Q: The target is glutathione S-transferase from Oppiella nova.

Target sequence: MTTKLYLNYSSPFCRSVLFVAKHLGIDLHEVNVDLVDKQQLRPEFLKLNPRHTLPTLEDEGVVIWESRAIIQYLCNKYGRNSQLYPTDPAERAKVDMVLDFDLGTLAPALKAVRITKLVTNNSTKGAKPTEQQLTTLKDSLTVLDSMIGKNGGYSAGKHLTIADLSLIPQFLTVTTEELADYMHVRHWYSEITAKEMPYFDEINSMAVKSIEDRTRRLTERADKS

Starting binder: MSEALRKFLEEQAEELAEALLANPKEKRLRVAVADKDGNAYVIIARKDKDGKHVKVHVFDWPE

A: Nothing here is measured: every structure and every effect on binding is a model's prediction.

Q: The first step changes the binder's alanine 19 to serine and alanine 34 to valine. Ala19, in the first helix, touches the target's Lys125; Ala34, in the first strand, touches its Ala112. What happens?

A: Predicted affinity increases, and the pair becomes the running best. Ser19 has no lasting contact, while Val34 reaches the target's Lys111, Ala112 and Ile115. The branched side chain probably covers more nonpolar surface, though neither edit is tried alone.

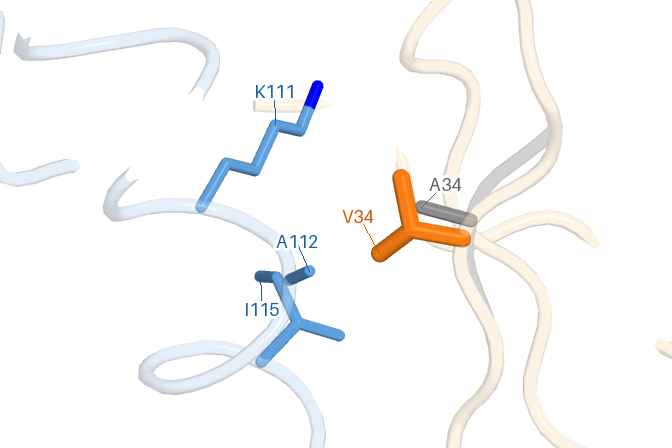
Alanine 34 to valine beside Lys111, Ala112 and Ile115, with the old side chain gray, the new one orange and target residues blue. Only one of the repeated predictions is pictured each time, with dashes for its possible hydrogen bonds; a bond that most other predictions lack is treated as absent in the text.

Q: What about arginine 30 to phenylalanine with arginine 46 to tyrosine? In the first strand, Arg30 touches the target's Thr215 and hydrogen-bonds to its Val119 backbone. In the second, Arg46 lies against the target's Asp223 and bonds to the backbone of Ala222 and Ser225.

A: These are expected to hurt badly. Phe30 rests on Val119, and Tyr46 holds only Ala222. Losing a positive charge beside the acidic Asp223 may matter, but either edit could be responsible.

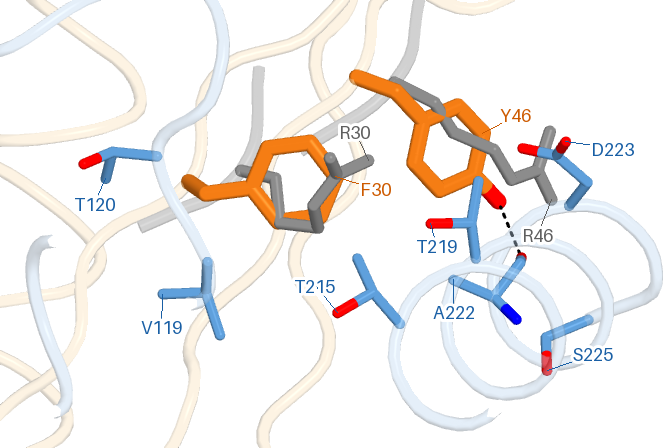
Arginine 30 to phenylalanine and arginine 46 to tyrosine, with the target's Val119, Thr215, Ala222 and Asp223.

Q: And glutamate 26 to alanine with arginine 30 to lysine? The binder's Glu26, in a loop, only grazes the target's Ser123, while Arg30 meets its Val119 and Thr215.

A: Predicted affinity decreases sharply. Ala26 makes no stable contact; Lys30 keeps the bond to Val119 but leaves Thr215. The binder shifts, and its Arg28, Leu29 and Val34 lose contacts. The shift may explain the loss, but it cannot be assigned to one edit.

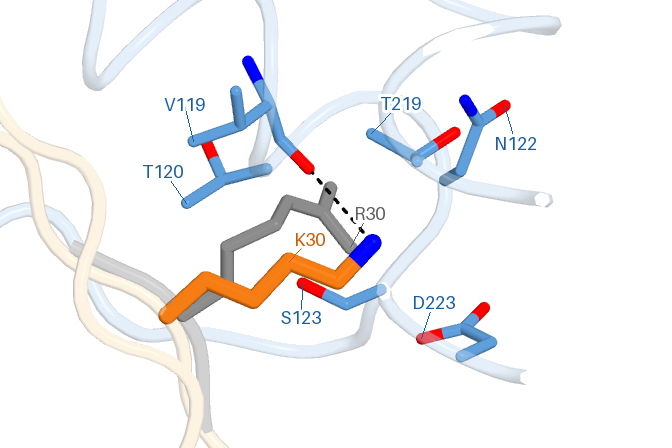
Arginine 30 to lysine near the target's Val119 and Thr120, with the old binder laid onto the new pose.

Q: Next come valine 33 to isoleucine and arginine 46 to glutamate. Val33, in the first strand, touches the target's Ala127, and Arg46 meets its Ala222, Asp223 and Ser225.

A: The pair is expected to reduce affinity greatly. Ile33 loses touch with the target, and Glu46 puts a negative charge close to Asp223. Repulsion is a likely contributor, along with the lost hydrogen bonds.

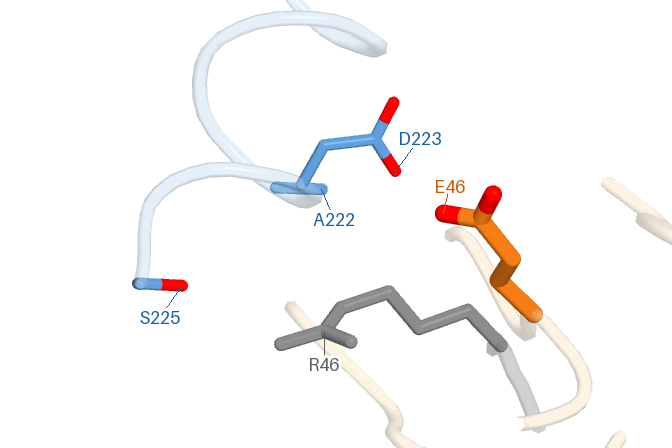
Arginine 46 to glutamate beside the target's Ala222, Asp223 and Ser225.

Q: How about arginine 28 to lysine with arginine 46 to asparagine? Both flank the target's Asp223, and Arg28, in the first strand, forms a salt bridge to it while resting on the target's Thr219.

A: Predicted affinity decreases steeply, and the binder has no reliable placement from which to read contacts. Disturbing both neighbors of Asp223 may remove an anchor.

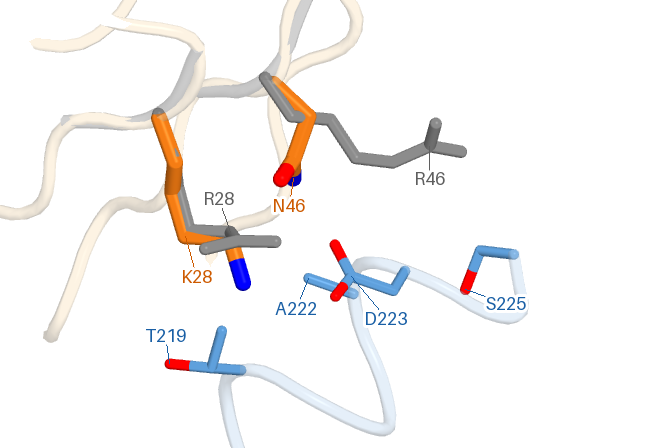
Arginine 28 to lysine and arginine 46 to asparagine near the target's Thr219 and Asp223, with the variant laid onto the earlier pose.

Q: What does phenylalanine 59 to leucine do? This third-strand residue lies across the target's Leu218, Arg221 and Ala222.

A: It is expected to hurt a great deal. Leu59 reaches only Leu218, and the binder's Ala32 and Val34 lose some packing too. Being hydrophobic seems insufficient here; a broad ring is probably needed to span the helix surface.

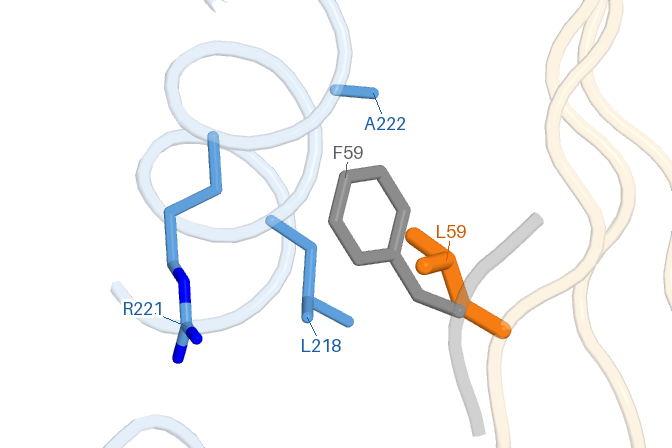
Phenylalanine 59 to leucine against the target's Leu218, Arg221 and Ala222.

Q: Now take phenylalanine 59 to valine with glutamate 63 to tyrosine. Phe59 covers that same patch. Glu63, the binder's terminal residue, forms a salt bridge with the target's Arg114, touches its Ile115 and bonds through the backbone to its Ser11.

A: Predicted affinity decreases heavily, with no trustworthy pose. Valine is even smaller than leucine, so losing the ring could be enough, which leaves the effect of Tyr63 open.

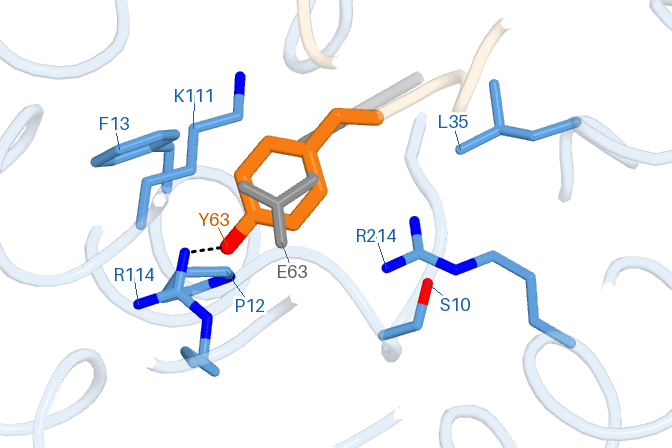
Glutamate 63 to tyrosine among the target's Pro12, Phe13, Lys111 and Arg114.

Q: What about arginine 28 to tyrosine, where the arginine meets the target's Thr219 and Asp223?

A: This is expected to reduce affinity. Tyr28 still rests on Thr219 but cannot form the salt bridge, suggesting that the charge pairing matters.

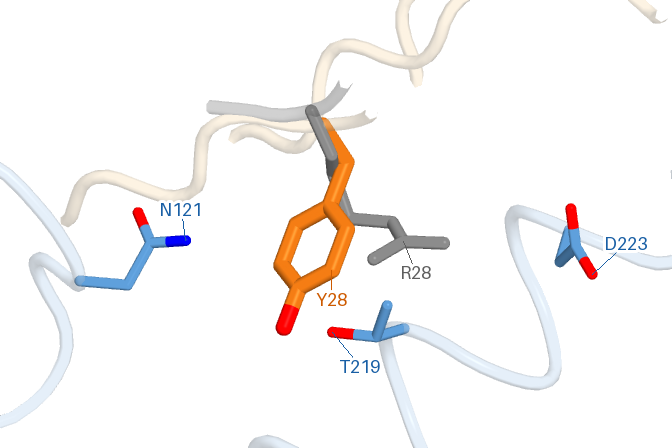
Arginine 28 to tyrosine near the target's Thr219 and Asp223.

Q: And alanine 32 to glycine? Its methyl group, on the first strand, presses against the target's Ile115 and Val119.

A: That is expected to help, and it joins the running best. Gly32 gives up the packing and makes backbone hydrogen bonds to the target's Thr116 and Thr120. Removing the side chain may let the strand settle more comfortably against the helix.

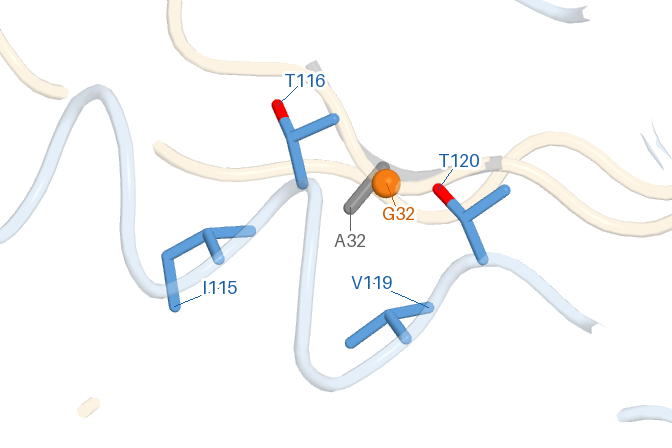
Alanine 32 to glycine beside the target's Ile115, Thr116, Val119 and Thr120.

Q: What of phenylalanine 59 to tyrosine, over the target's Leu218, Arg221 and Ala222?

A: Predicted affinity is essentially unchanged, so Phe59 stays. Tyr59 keeps all that packing and adds a hydrogen bond to the Ala222 backbone. The ring appears to do the work; a hydroxyl that trades water for a protein partner often gains little.

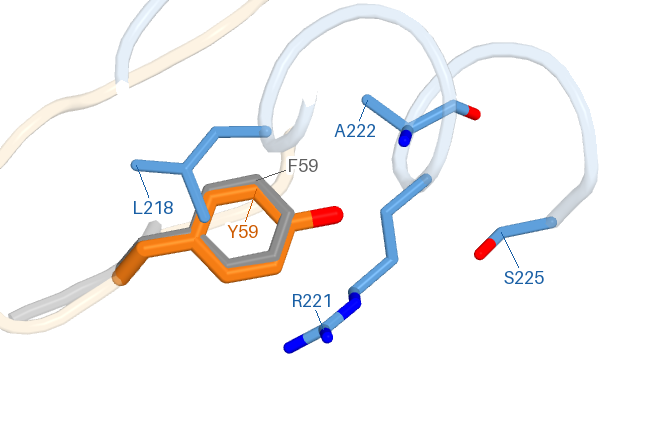
Phenylalanine 59 to tyrosine with the target's Leu218, Arg221, Ala222 and Ser225.

Q: Next are aspartate 35 to lysine and glutamate 63 to glutamine. Asp35, in the first strand, just brushes the target's Gln133. Glu63 contacts its Ser11, Pro12, Arg114 and Ile115.

A: Together they are expected to hurt severely, and the binder's position becomes uncertain. Glutamine would give up the salt bridge with little extra packing to offer, but the charge reversal at 35 could also be the cause.

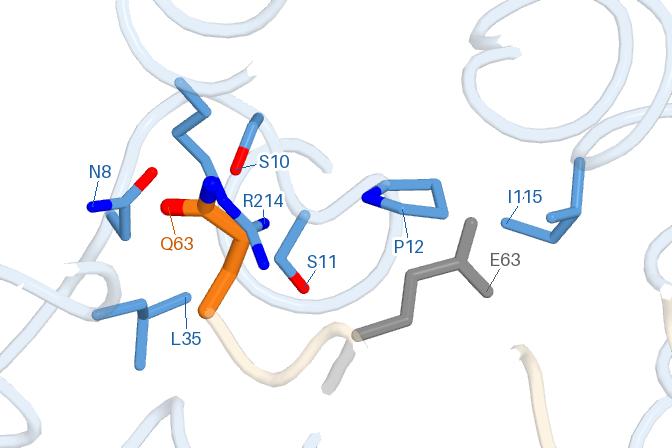
Glutamate 63 to glutamine near the target's Ser11, Pro12 and Ile115, with the variant laid onto the earlier pose.

Q: How does glutamine 12 to histidine fare? Gln12, in the binder's first helix, has no persistent target contact.

A: Predicted affinity holds about level, and the edit is not kept. His12 also stays clear of the target, which probably explains it.

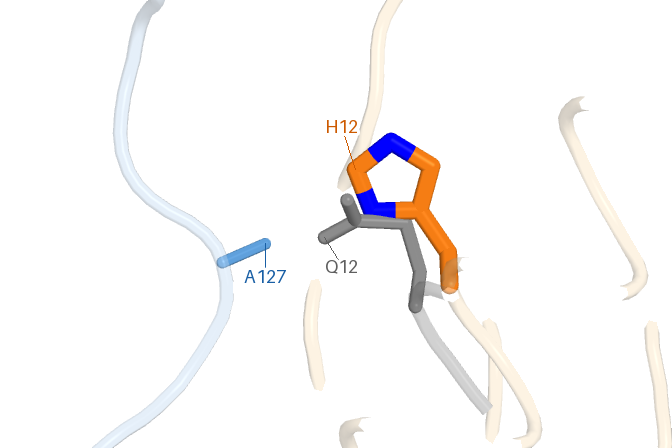
Glutamine 12 to histidine, shown with the target's Ala127.

Q: And isoleucine 43 to leucine with arginine 46 to lysine? Ile43, in the second strand, makes no regular target contact; Arg46 meets the target's Ala222, Asp223 and Ser225.

A: The expected effect is neutral, so the running best stands. Leu43 remains off the interface, while Lys46 forms a salt bridge and a hydrogen bond with Asp223. Set beside tyrosine, glutamate and asparagine, this suggests position 46 needs a positive charge, although each came with another edit.

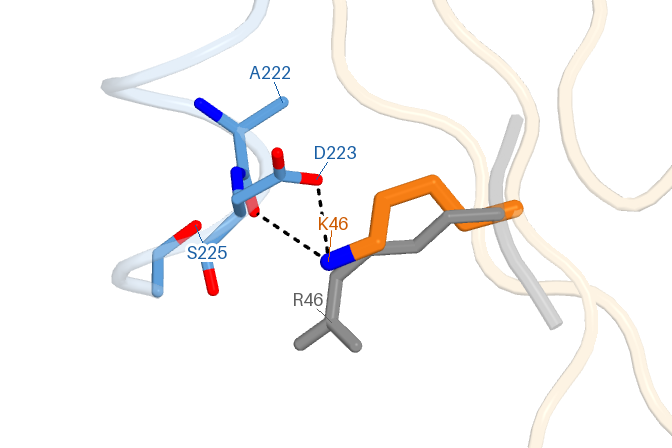
Arginine 46 to lysine beside the target's Ala222, Asp223 and Ser225.

Q: What about glycine 32 to alanine with phenylalanine 59 to tyrosine? Gly32 bonds to the target's Thr116 and Thr120, and Phe59 covers its Leu218, Arg221 and Ala222.

A: Predicted affinity decreases. Tyr59 behaves as it does alone, where it is neutral, so alanine is the likely cause. Yet Ala32 keeps both hydrogen bonds and regains Ile115 and Val119, so the contacts do not explain glycine's advantage.

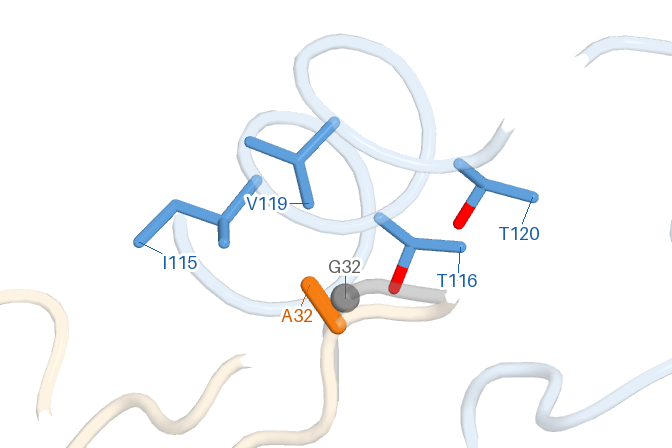
Glycine 32 to alanine against the target's Ile115, Thr116, Val119 and Thr120.

Q: Now consider arginine 30 to leucine with glutamate 63 to tyrosine. Arg30 currently meets the target's Val119, Asn121, Thr124 and Thr215, partly through hydrogen bonds. Glu63 pairs with its Arg114 and contacts Ser11, Pro12 and Ile115.

A: The pair is expected to enhance affinity and becomes the running best. Leu30 nestles against Val119 and Thr120. Tyr63 loses the salt bridge but keeps the backbone bond to Ser11 and lies among the target's Pro12, Phe13, Lys111, Ile115 and Leu118. Burying nonpolar surface plausibly outweighs the lost polar contacts, though the credit cannot be divided. This also points to Val59 as the trouble in the earlier Tyr63 pair.

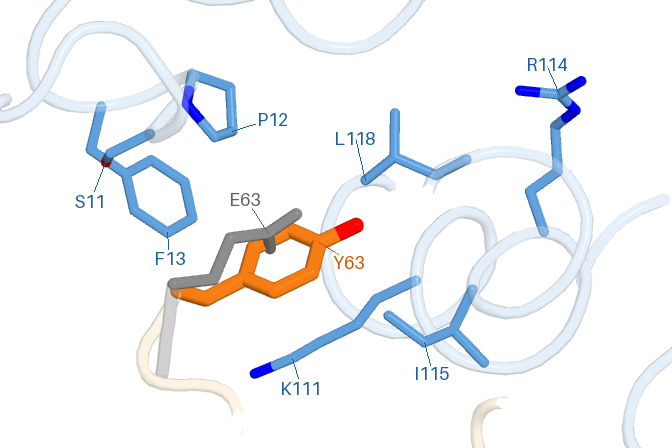
Glutamate 63 to tyrosine among the target's Pro12, Phe13, Lys111, Ile115 and Leu118.

Q: What happens with glutamate 26 to alanine and phenylalanine 59 to glutamate? Glu26 now forms a salt bridge with the target's Lys125, and Phe59 still spans its Leu218, Arg221 and Ala222.

A: They are expected to reduce affinity substantially. Ala26 loses the bridge. Glu59 gains one with Arg221 but packs only against Leu218. A charge pair apparently cannot replace the ring, though the edit at 26 may add to the loss.

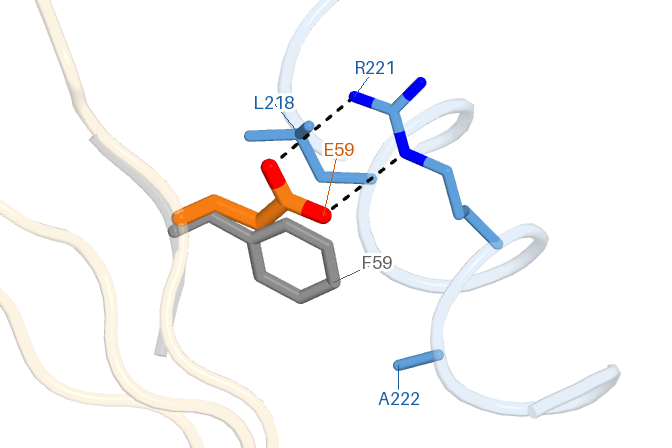
Phenylalanine 59 to glutamate beside the target's Leu218, Arg221 and Ala222.

Q: And valine 33 to isoleucine alone? Here Val33 only skims the target's Ile115.

A: Predicted affinity hardly moves, and valine stays. Ile33 makes the same glancing contact. That suggests Glu46 drove the loss when the two came together, albeit in an earlier design.

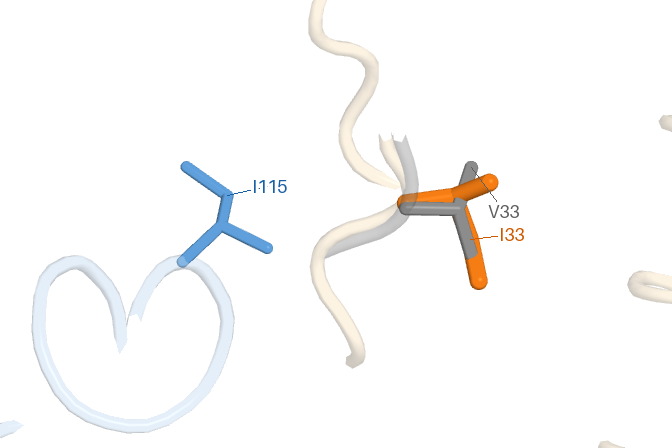
Valine 33 to isoleucine near the target's Ile115.

Q: Which design is best overall?

A: The one carrying Ser19, Leu30, Gly32, Val34 and Tyr63. Its predicted affinity is far above the starting binder's, and its interface is modelled with confidence.

Its sequence: MSEALRKFLEEQAEELAESLLANPKEKRLLVGVVDKDGNAYVIIARKDKDGKHVKVHVFDWPY

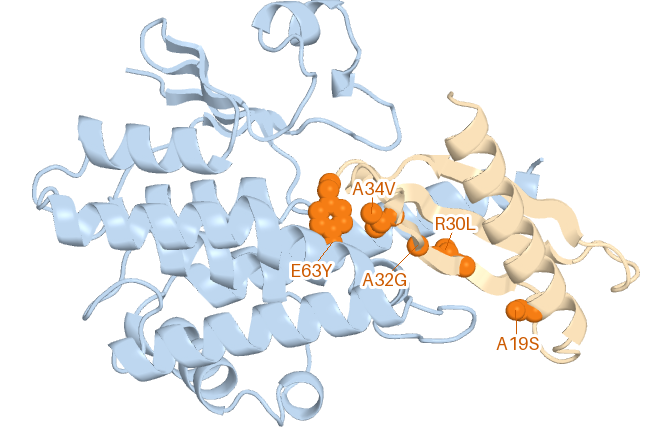
The whole final complex, with the target pale blue, the binder pale orange and side chains that differ from the start as orange spheres.

Q: What does this target want from a binder?

A: The predictions favor a sheet laid against two target helices, one bearing Ile115 and Val119, the other Leu218 and Ala222. The clearest preferences are at binder position 59, for an aromatic ring; at 32, for glycine over alanine; and at 28, for arginine over tyrosine beside the target's Asp223. Paired edits support a positive residue at 46, medium nonpolar side chains at 30 and 34, and tyrosine at 63, near the target's Pro12 and Phe13. The binder's Ile44 and Trp61 also pack broadly, but are never varied.

The predictions argue against smaller or acidic residues at 59 and against removing or reversing the positive charges around the target's Asp223. The swaps tried at binder positions 12, 33 and 43, which have little or no target contact, offer no expected gain.